Editing a minibinder against an XRE family antidote protein

The target is the XRE family plasmid maintenance system antidote protein from Burkholderiaceae.

Target sequence: MAQMFNPPHPGAALREDILPALGLSVTEAAEQLGVSRVALSRVLNEHAAISPEMALRLEAWLGVERGGRADVWLAEQRAYDLWQARQRGVSDVQRAPLEPEHA

Starting binder: GRFTFKAGIGPGIRLRIYFNLDNEDADAYVRIVKVLGKGSVINRYAPLKNLKEAMKKAELTEEEEKEVLEVVKKAREEFKKAREEYLKKKKQ

This is the structural model for those sequences.
Amino acid sequence: MAQMFNPPHPGAALREDILPALGLSVTEAAEQLGVSRVALSRVLNEHAAISPEMALRLEAWLGVERGGRADVWLAEQRAYDLWQARQRGVSDVQRAPLEPEHA
Amino acid sequence: GRFTFKAGIGPGIRLRIYFNLDNEDADAYVRIVKVLGKGSVINRYAPLKNLKEAMKKAELTEEEEKEVLEVVKKAREEFKKAREEYLKKKKQ
């Protein structure tokens, strides 16, 4: 699959679309998800990634068949994290040799 | 550069469409969030090229699908304008 350029953090979807559609405050959503308000707030404000545990909680919360699959949340987060990492770049990496200098 | 277009259709559908300002030919993406009732939503996120499947999975009515198609048409027009301004600023 082609990767999306500059994908949004999936916390933005929760903050801007899903919580408002459910009519929930951050506090109410955190209670339903079984997490602290602070933990949820950090995800919503894009200061923390959706962890595997959070992704499972979102899945149980929204339902697998209604677009709450944990693997999808993690894929969205991974795409965001990789795009951000690519913008920063890495240094001090030596290419692993395909054929050594001496056989 | 990302261009985000946001729209609502009635009280029950939220749309967000993402475009790449740096590559006009790159895939755009859409998020559809439909309210099903008290305490329940459908959330679909997909490449815009797969919009028909995403709308079916979001359980949109035929009328809602027509409205989404109009929103997408408007979003593409607004993206074109936003990209022209974006490219002009990069030429300075």

All structures and effects on binding described here are computed predictions, and none has been tested by experiment.

What happens with R14I+S40W, on the binder's second and fourth strands? The variant scores far below the starting design, which stays the baseline. Ile14 rests against target Asp17 as Arg14 did, but offers that acid no positive charge. Ser40 had a hydrogen bond to target Arg66, whereas the bulky Trp40 only grazes Arg66 and Leu22. Giving up either polar side chain could be responsible.

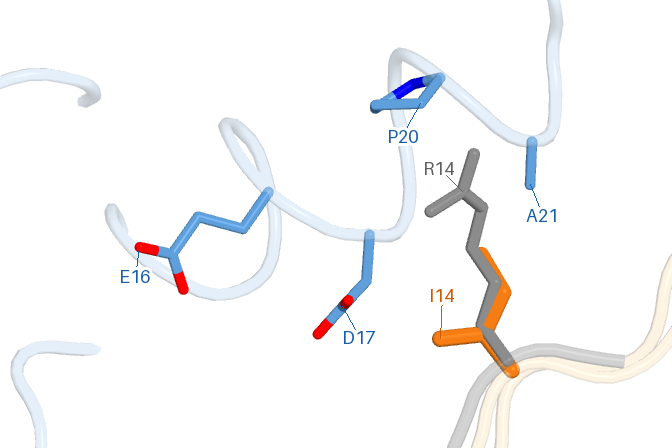
R14I near target Glu16, Asp17 and Ala21, with the old side chain gray, the new one orange and target residues blue. Throughout, dashed lines are the polar contacts of just the one model drawn; only those that persist from model to model count as bonds in the text.

How about N20D+S40E, which adds an acid to each of those strands? It scores above the baseline and replaces it. Glu40 turns the hydrogen bond with target Arg66 into a salt bridge, while Asp20 lies against target Phe5 as Asn20 did. The charge pair is a plausible cause, though binder Arg2 and Arg14 also gain hydrogen bonds.

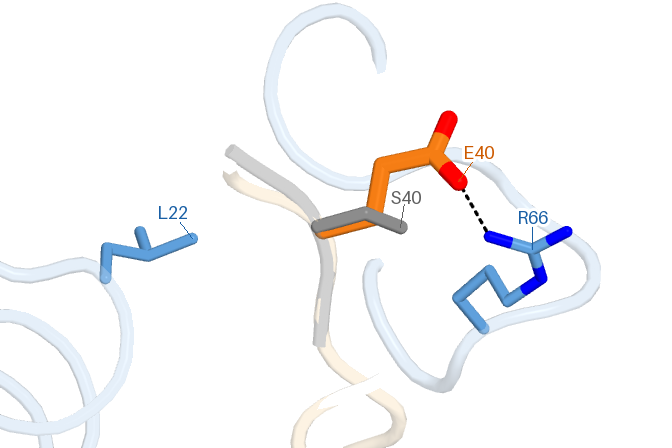
S40E beside target Leu22 and Arg66.

What do two conservative edits on the third strand, Y29F+R31K, do? Together they score far below the baseline. Phe29 still touches target Met4, and Lys31 keeps both the contact with target Ala13 and the salt bridge to Glu76. Elsewhere, some hydrogen bonds from binder Arg2 and Arg14 disappear as other contacts form, but nothing clearly explains so large a drop.

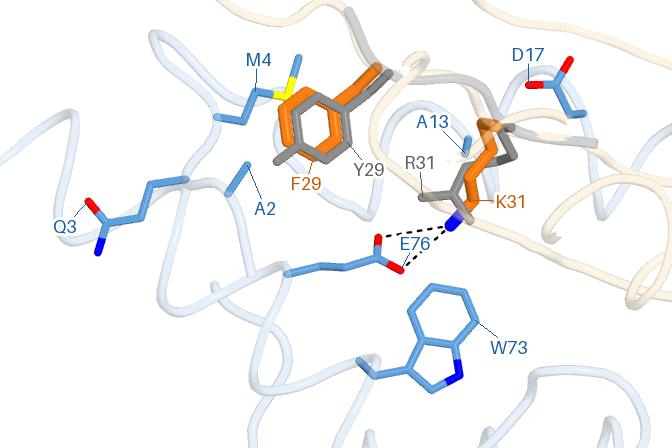
Y29F+R31K with target Met4, Ala13 and Glu76.

Where does R2H+T4S, on the first strand, land? It scores below the baseline. His2 preserves the hydrogen bonds to target Asn6 but loses the contact with Pro8, perhaps because it lacks arginine's reach. Binder Arg14 also loses bonds to target Asp17. Neither threonine nor serine at position 4 touches the target consistently.

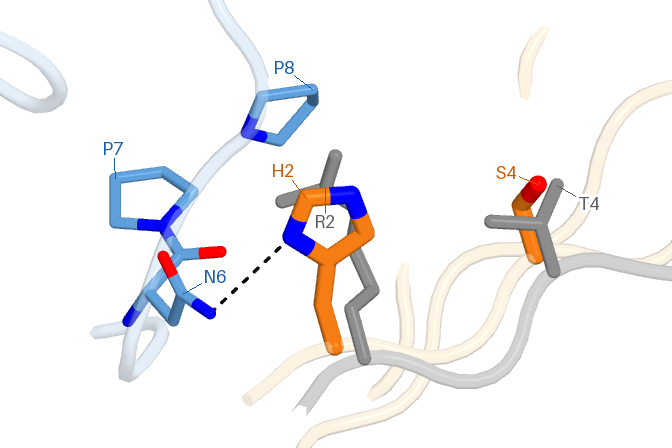
R2H+T4S near target Asn6, Pro7 and Pro8.

What if R16K+R44D replaces arginines on the second and fourth strands? The result scores below the baseline. Lys16 retains the salt bridges to target Glu16 and Asp17. Arg44, however, donated a hydrogen bond to the backbone of target Glu65, which aspartate cannot do, and Asp44 finds no lasting partner. That loss may matter, though the two edits cannot be separated.

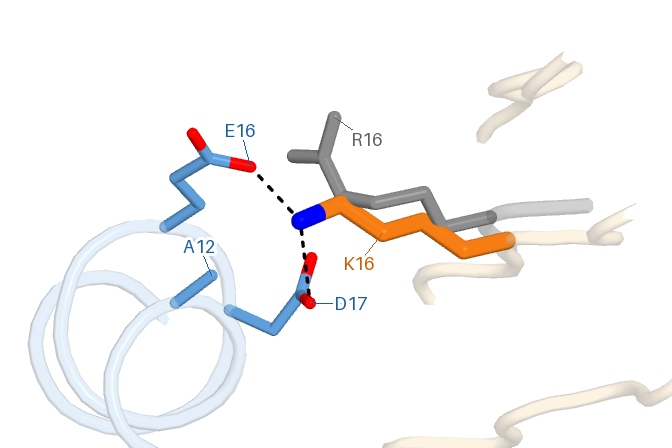
R16K beside target Ala12, Glu16 and Asp17.

How does the fourth strand respond to E40T+V41L? This variant scores below the baseline. The short, neutral Thr40 only brushes target Arg66 and Leu22, so the salt bridge is gone. Leu41 stays on target Leu22 but trades Ala21 for Ile18, and binder Arg14 loses several bonds. The outcome fits a preference for an acid at position 40.

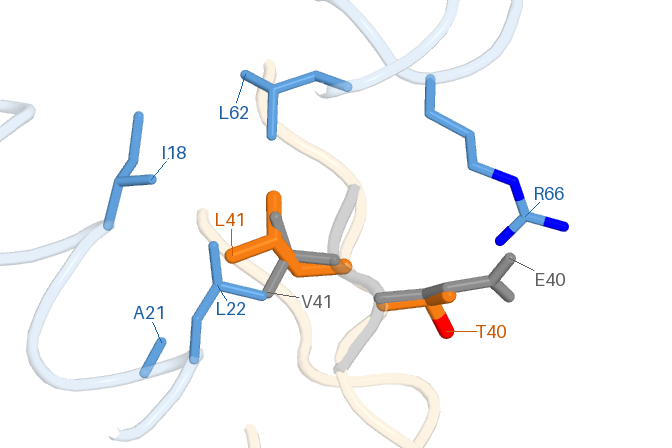
E40T+V41L among target Ile18, Ala21, Leu22 and Arg66.

And R2V+R16K, on the first two strands? The pair scores far below the baseline. Lys16 again keeps its salt bridges. Val2 touches target Asn6, but its nonpolar side chain cannot make arginine's hydrogen bonds there and does not reach Pro8. This points toward position 2, without clearing the lysine.

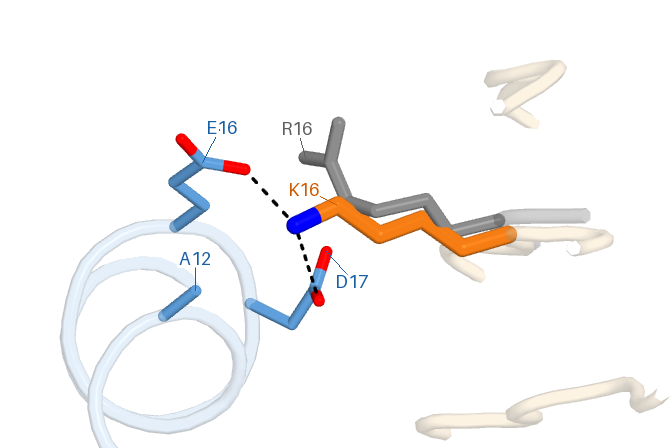
R16K with target Glu16 and Asp17.

What comes of T4E+G12S, also on the first two strands? It scores above the baseline, and both edits are carried forward. Neither Thr4 nor Gly12 had a stable target contact, and Ser12 has none either. Glu4 sits near target Glu16, where like charges should repel, and binder Arg14 loses its salt bridge to target Asp17. The contacts do not explain this gain.

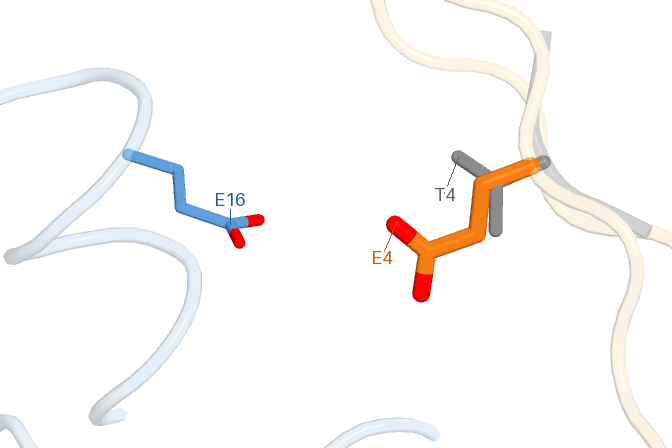
T4E near target Glu16.

How does V33F+R44A fare, enlarging a third-strand side chain and trimming one on the fourth? It scores far below the baseline. Phe33 settles against target Ile18 and Ala21, which Val33 only skimmed, but binder Asn43 and Val41 lose their contacts with those residues, suggesting that the ring crowds its neighbors. Ala44 also gives up arginine's hydrogen bond to the target's Glu65 backbone and its contact with Arg66.

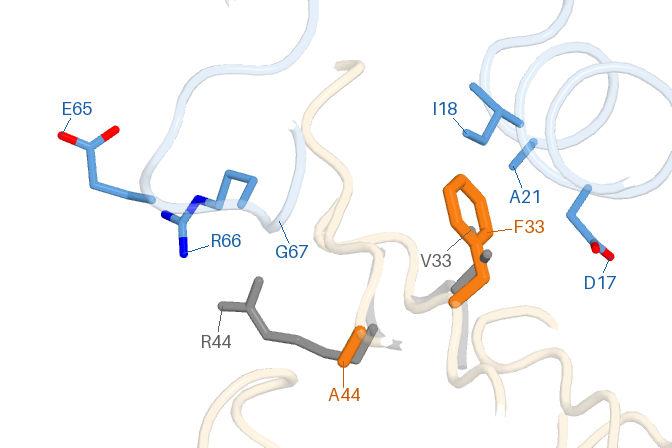
V33F+R44A with target Ile18, Ala21, Glu65 and Arg66.

What would you expect from Y18R+N43H, on the second and fourth strands? The variant scores far below the baseline. Tyr18 lay against target Met4 and Pro8, a nonpolar surface that probably suits a ring, and Arg18 keeps only Pro8. His43 retains the backbone pairing with target Arg66 and adds a contact with Trp73, but loses asparagine's hydrogen bond to the Gly67 backbone. Either loss could contribute.

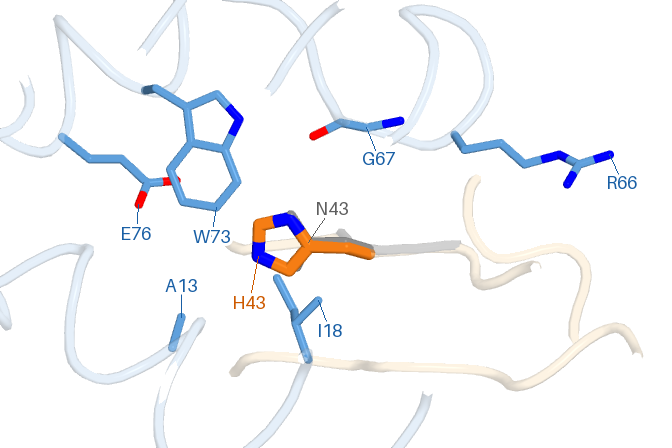
N43H among target Ile18, Arg66, Gly67 and Trp73.

What follows when Y18T+Y29L replaces tyrosines on the second and third strands? This design scores far below the baseline. Thr18 still touches target Met4 and Pro8. In the baseline, Tyr29 lies along target Ala2, Gln3 and Met4 and hydrogen bonds to their backbone, while Leu29 reaches only Met4. The smaller side chains probably cover the target's N-terminal loop less fully.

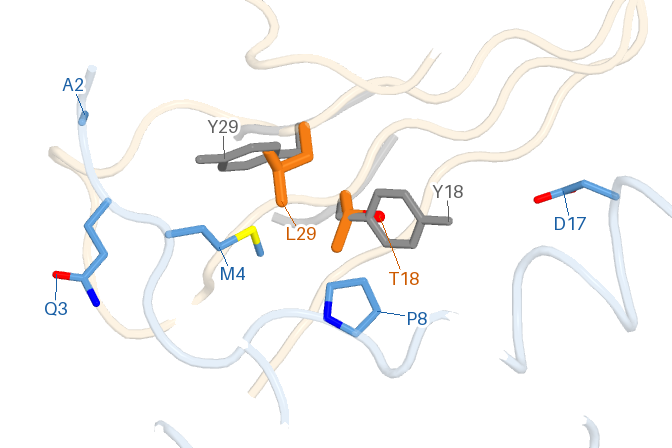
Y18T+Y29L with target Ala2, Gln3, Met4 and Pro8.

What about R16Y+Y18I, both on the second strand? The combination scores far below the baseline. It removes the charge that paired with target Glu16 and Asp17, along with the ring that lay on Met4 and Pro8. The binder's predicted placement is too uncertain to describe new contacts, so blaming those losses remains an inference.

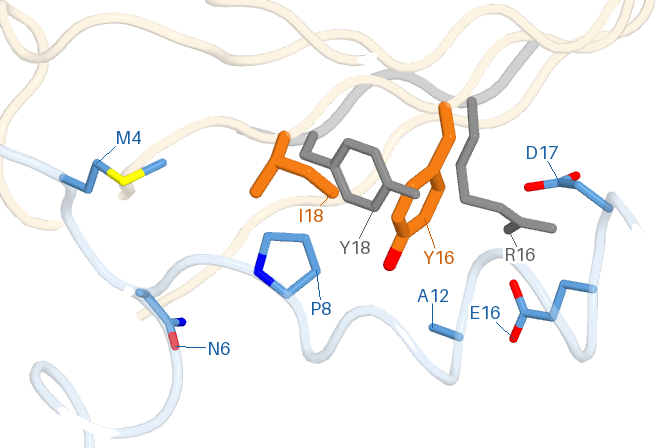
R16Y+Y18I with target Met4, Pro8, Glu16 and Asp17.

How does Y29W+Y45F do, exchanging aromatic rings on the third and fourth strands? It scores above the baseline and takes its place. Trp29 rests on target Ala2 and Met4 without tyrosine's hydrogen bonds, so those bonds appear dispensable. Phe45 keeps the contact with target Glu76 and adds Met4. More nonpolar ring surface around that methionine may help, though neither edit is tested alone.

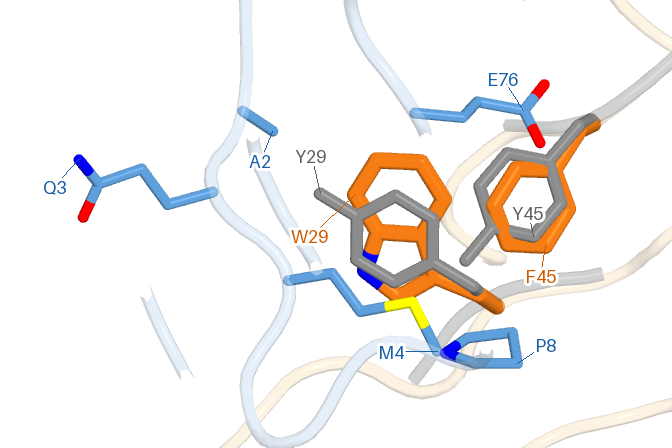
Y29W+Y45F around target Ala2, Met4 and Glu76.

Where does R2H+L36W, on the first and third strands, leave the design? It scores far below the baseline. His2 holds the hydrogen bond to the backbone of target Asn6, but loses the one to its side chain and the contact with Pro8. Trp36 leans on target Arg66 as Leu36 did. Histidine again seems a poor substitute for arginine, and tryptophan's bulk may add a cost.

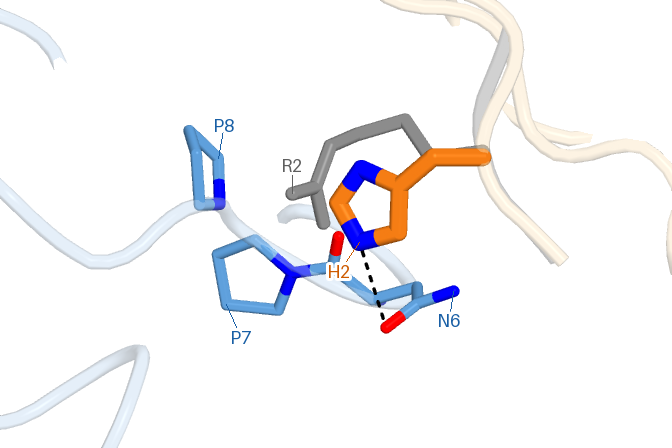
R2H beside target Asn6, Pro7 and Pro8.

What is the effect of R2S+I42D, on the first and fourth strands? The variant scores below the baseline. Asp42 keeps isoleucine's contact with target Arg66 and adds a salt bridge. The short Ser2 merely touches target Asn6, with no hydrogen bonds and no reach to Pro8, and binder Arg14 loses its hydrogen bonds to the target's backbone. These losses may outweigh the new charge pair.

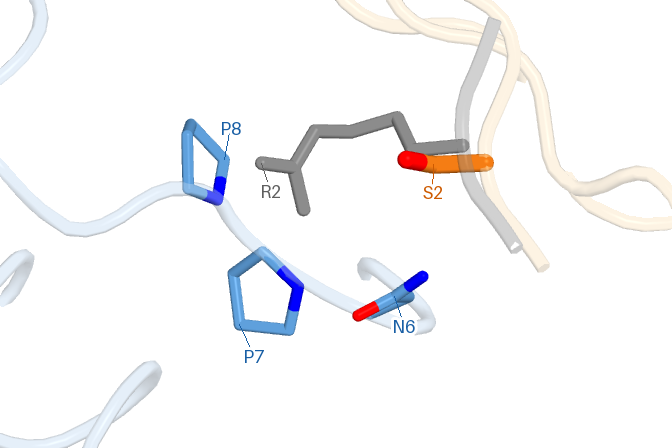
R2S near target Asn6, Pro7 and Pro8.

What if V35I+F45I puts isoleucines on the third and fourth strands? Together they score below the baseline. Ile35 touches target Ala21 as valine did, while Ile45 keeps target Glu76 but loses Met4. A branched side chain may span those two residues less well than phenylalanine, although contacts shift elsewhere too.

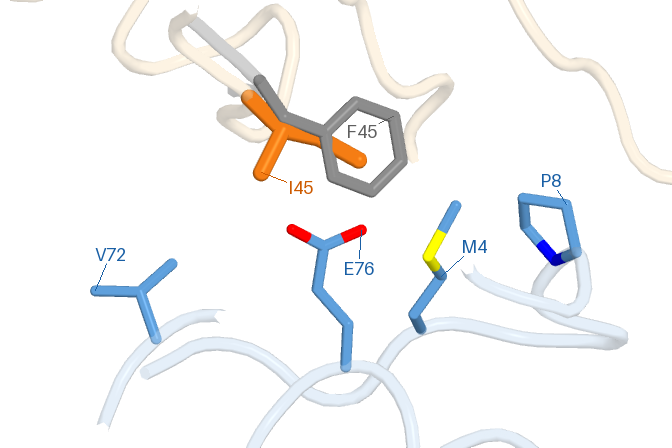
F45I with target Met4, Pro8, Val72 and Glu76.

And how does D20P+R44H, on the second and fourth strands, turn out? It scores below the baseline. Pro20 sits against target Phe5, which Asp20 only grazes in this baseline, but proline lacks a backbone NH and often fits strands poorly. His44 loses arginine's hold on target Glu65 and Arg66. Both edits may carry a cost.

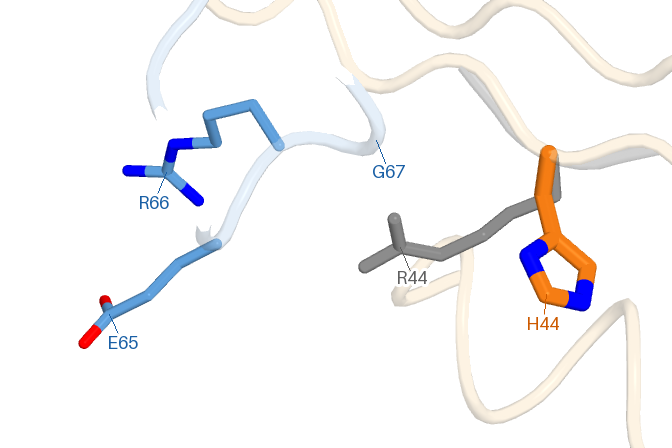
R44H beside target Glu65, Arg66 and Gly67.

The best design overall carries T4E+G12S+N20D+Y29W+S40E+Y45F. It scores far above the start, and its interface is predicted with confidence.

Final binder: GRFEFKAGIGPSIRLRIYFDLDNEDADAWVRIVKVLGKGEVINRFAPLKNLKEAMKKAELTEEEEKEVLEVVKKAREEFKKAREEYLKKKKQ

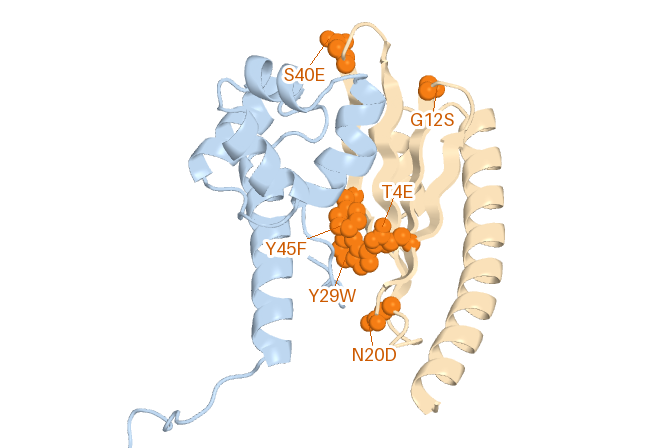
The final complex, with the target pale blue, the binder pale orange and side chains that differ from the start as orange spheres.

So what does this target want? The predictions favor complementary charges: binder Arg16 against target Glu16 and Asp17, binder Arg31 against target Glu76, and binder Glu40 against target Arg66. They favor the binder's aromatic Tyr18, Trp29 and Phe45 around target Met4, and its compact, nonpolar Val35 and Val41 at target Ala21. Hydrogen bond donors complete the interface, with binder Arg2 reaching target Asn6, and binder Arg14, Asn43 and Arg44 engaging the target's backbone.

The predictions argue against replacing binder Arg2 or Arg44, removing the rings around target Met4, or adding bulk at binder positions 33, 36 and 40. Even variants with lysine at binder position 16 or 31 score below their baselines despite intact salt bridges. Because every edit came paired with another, each preference is an inference about its position.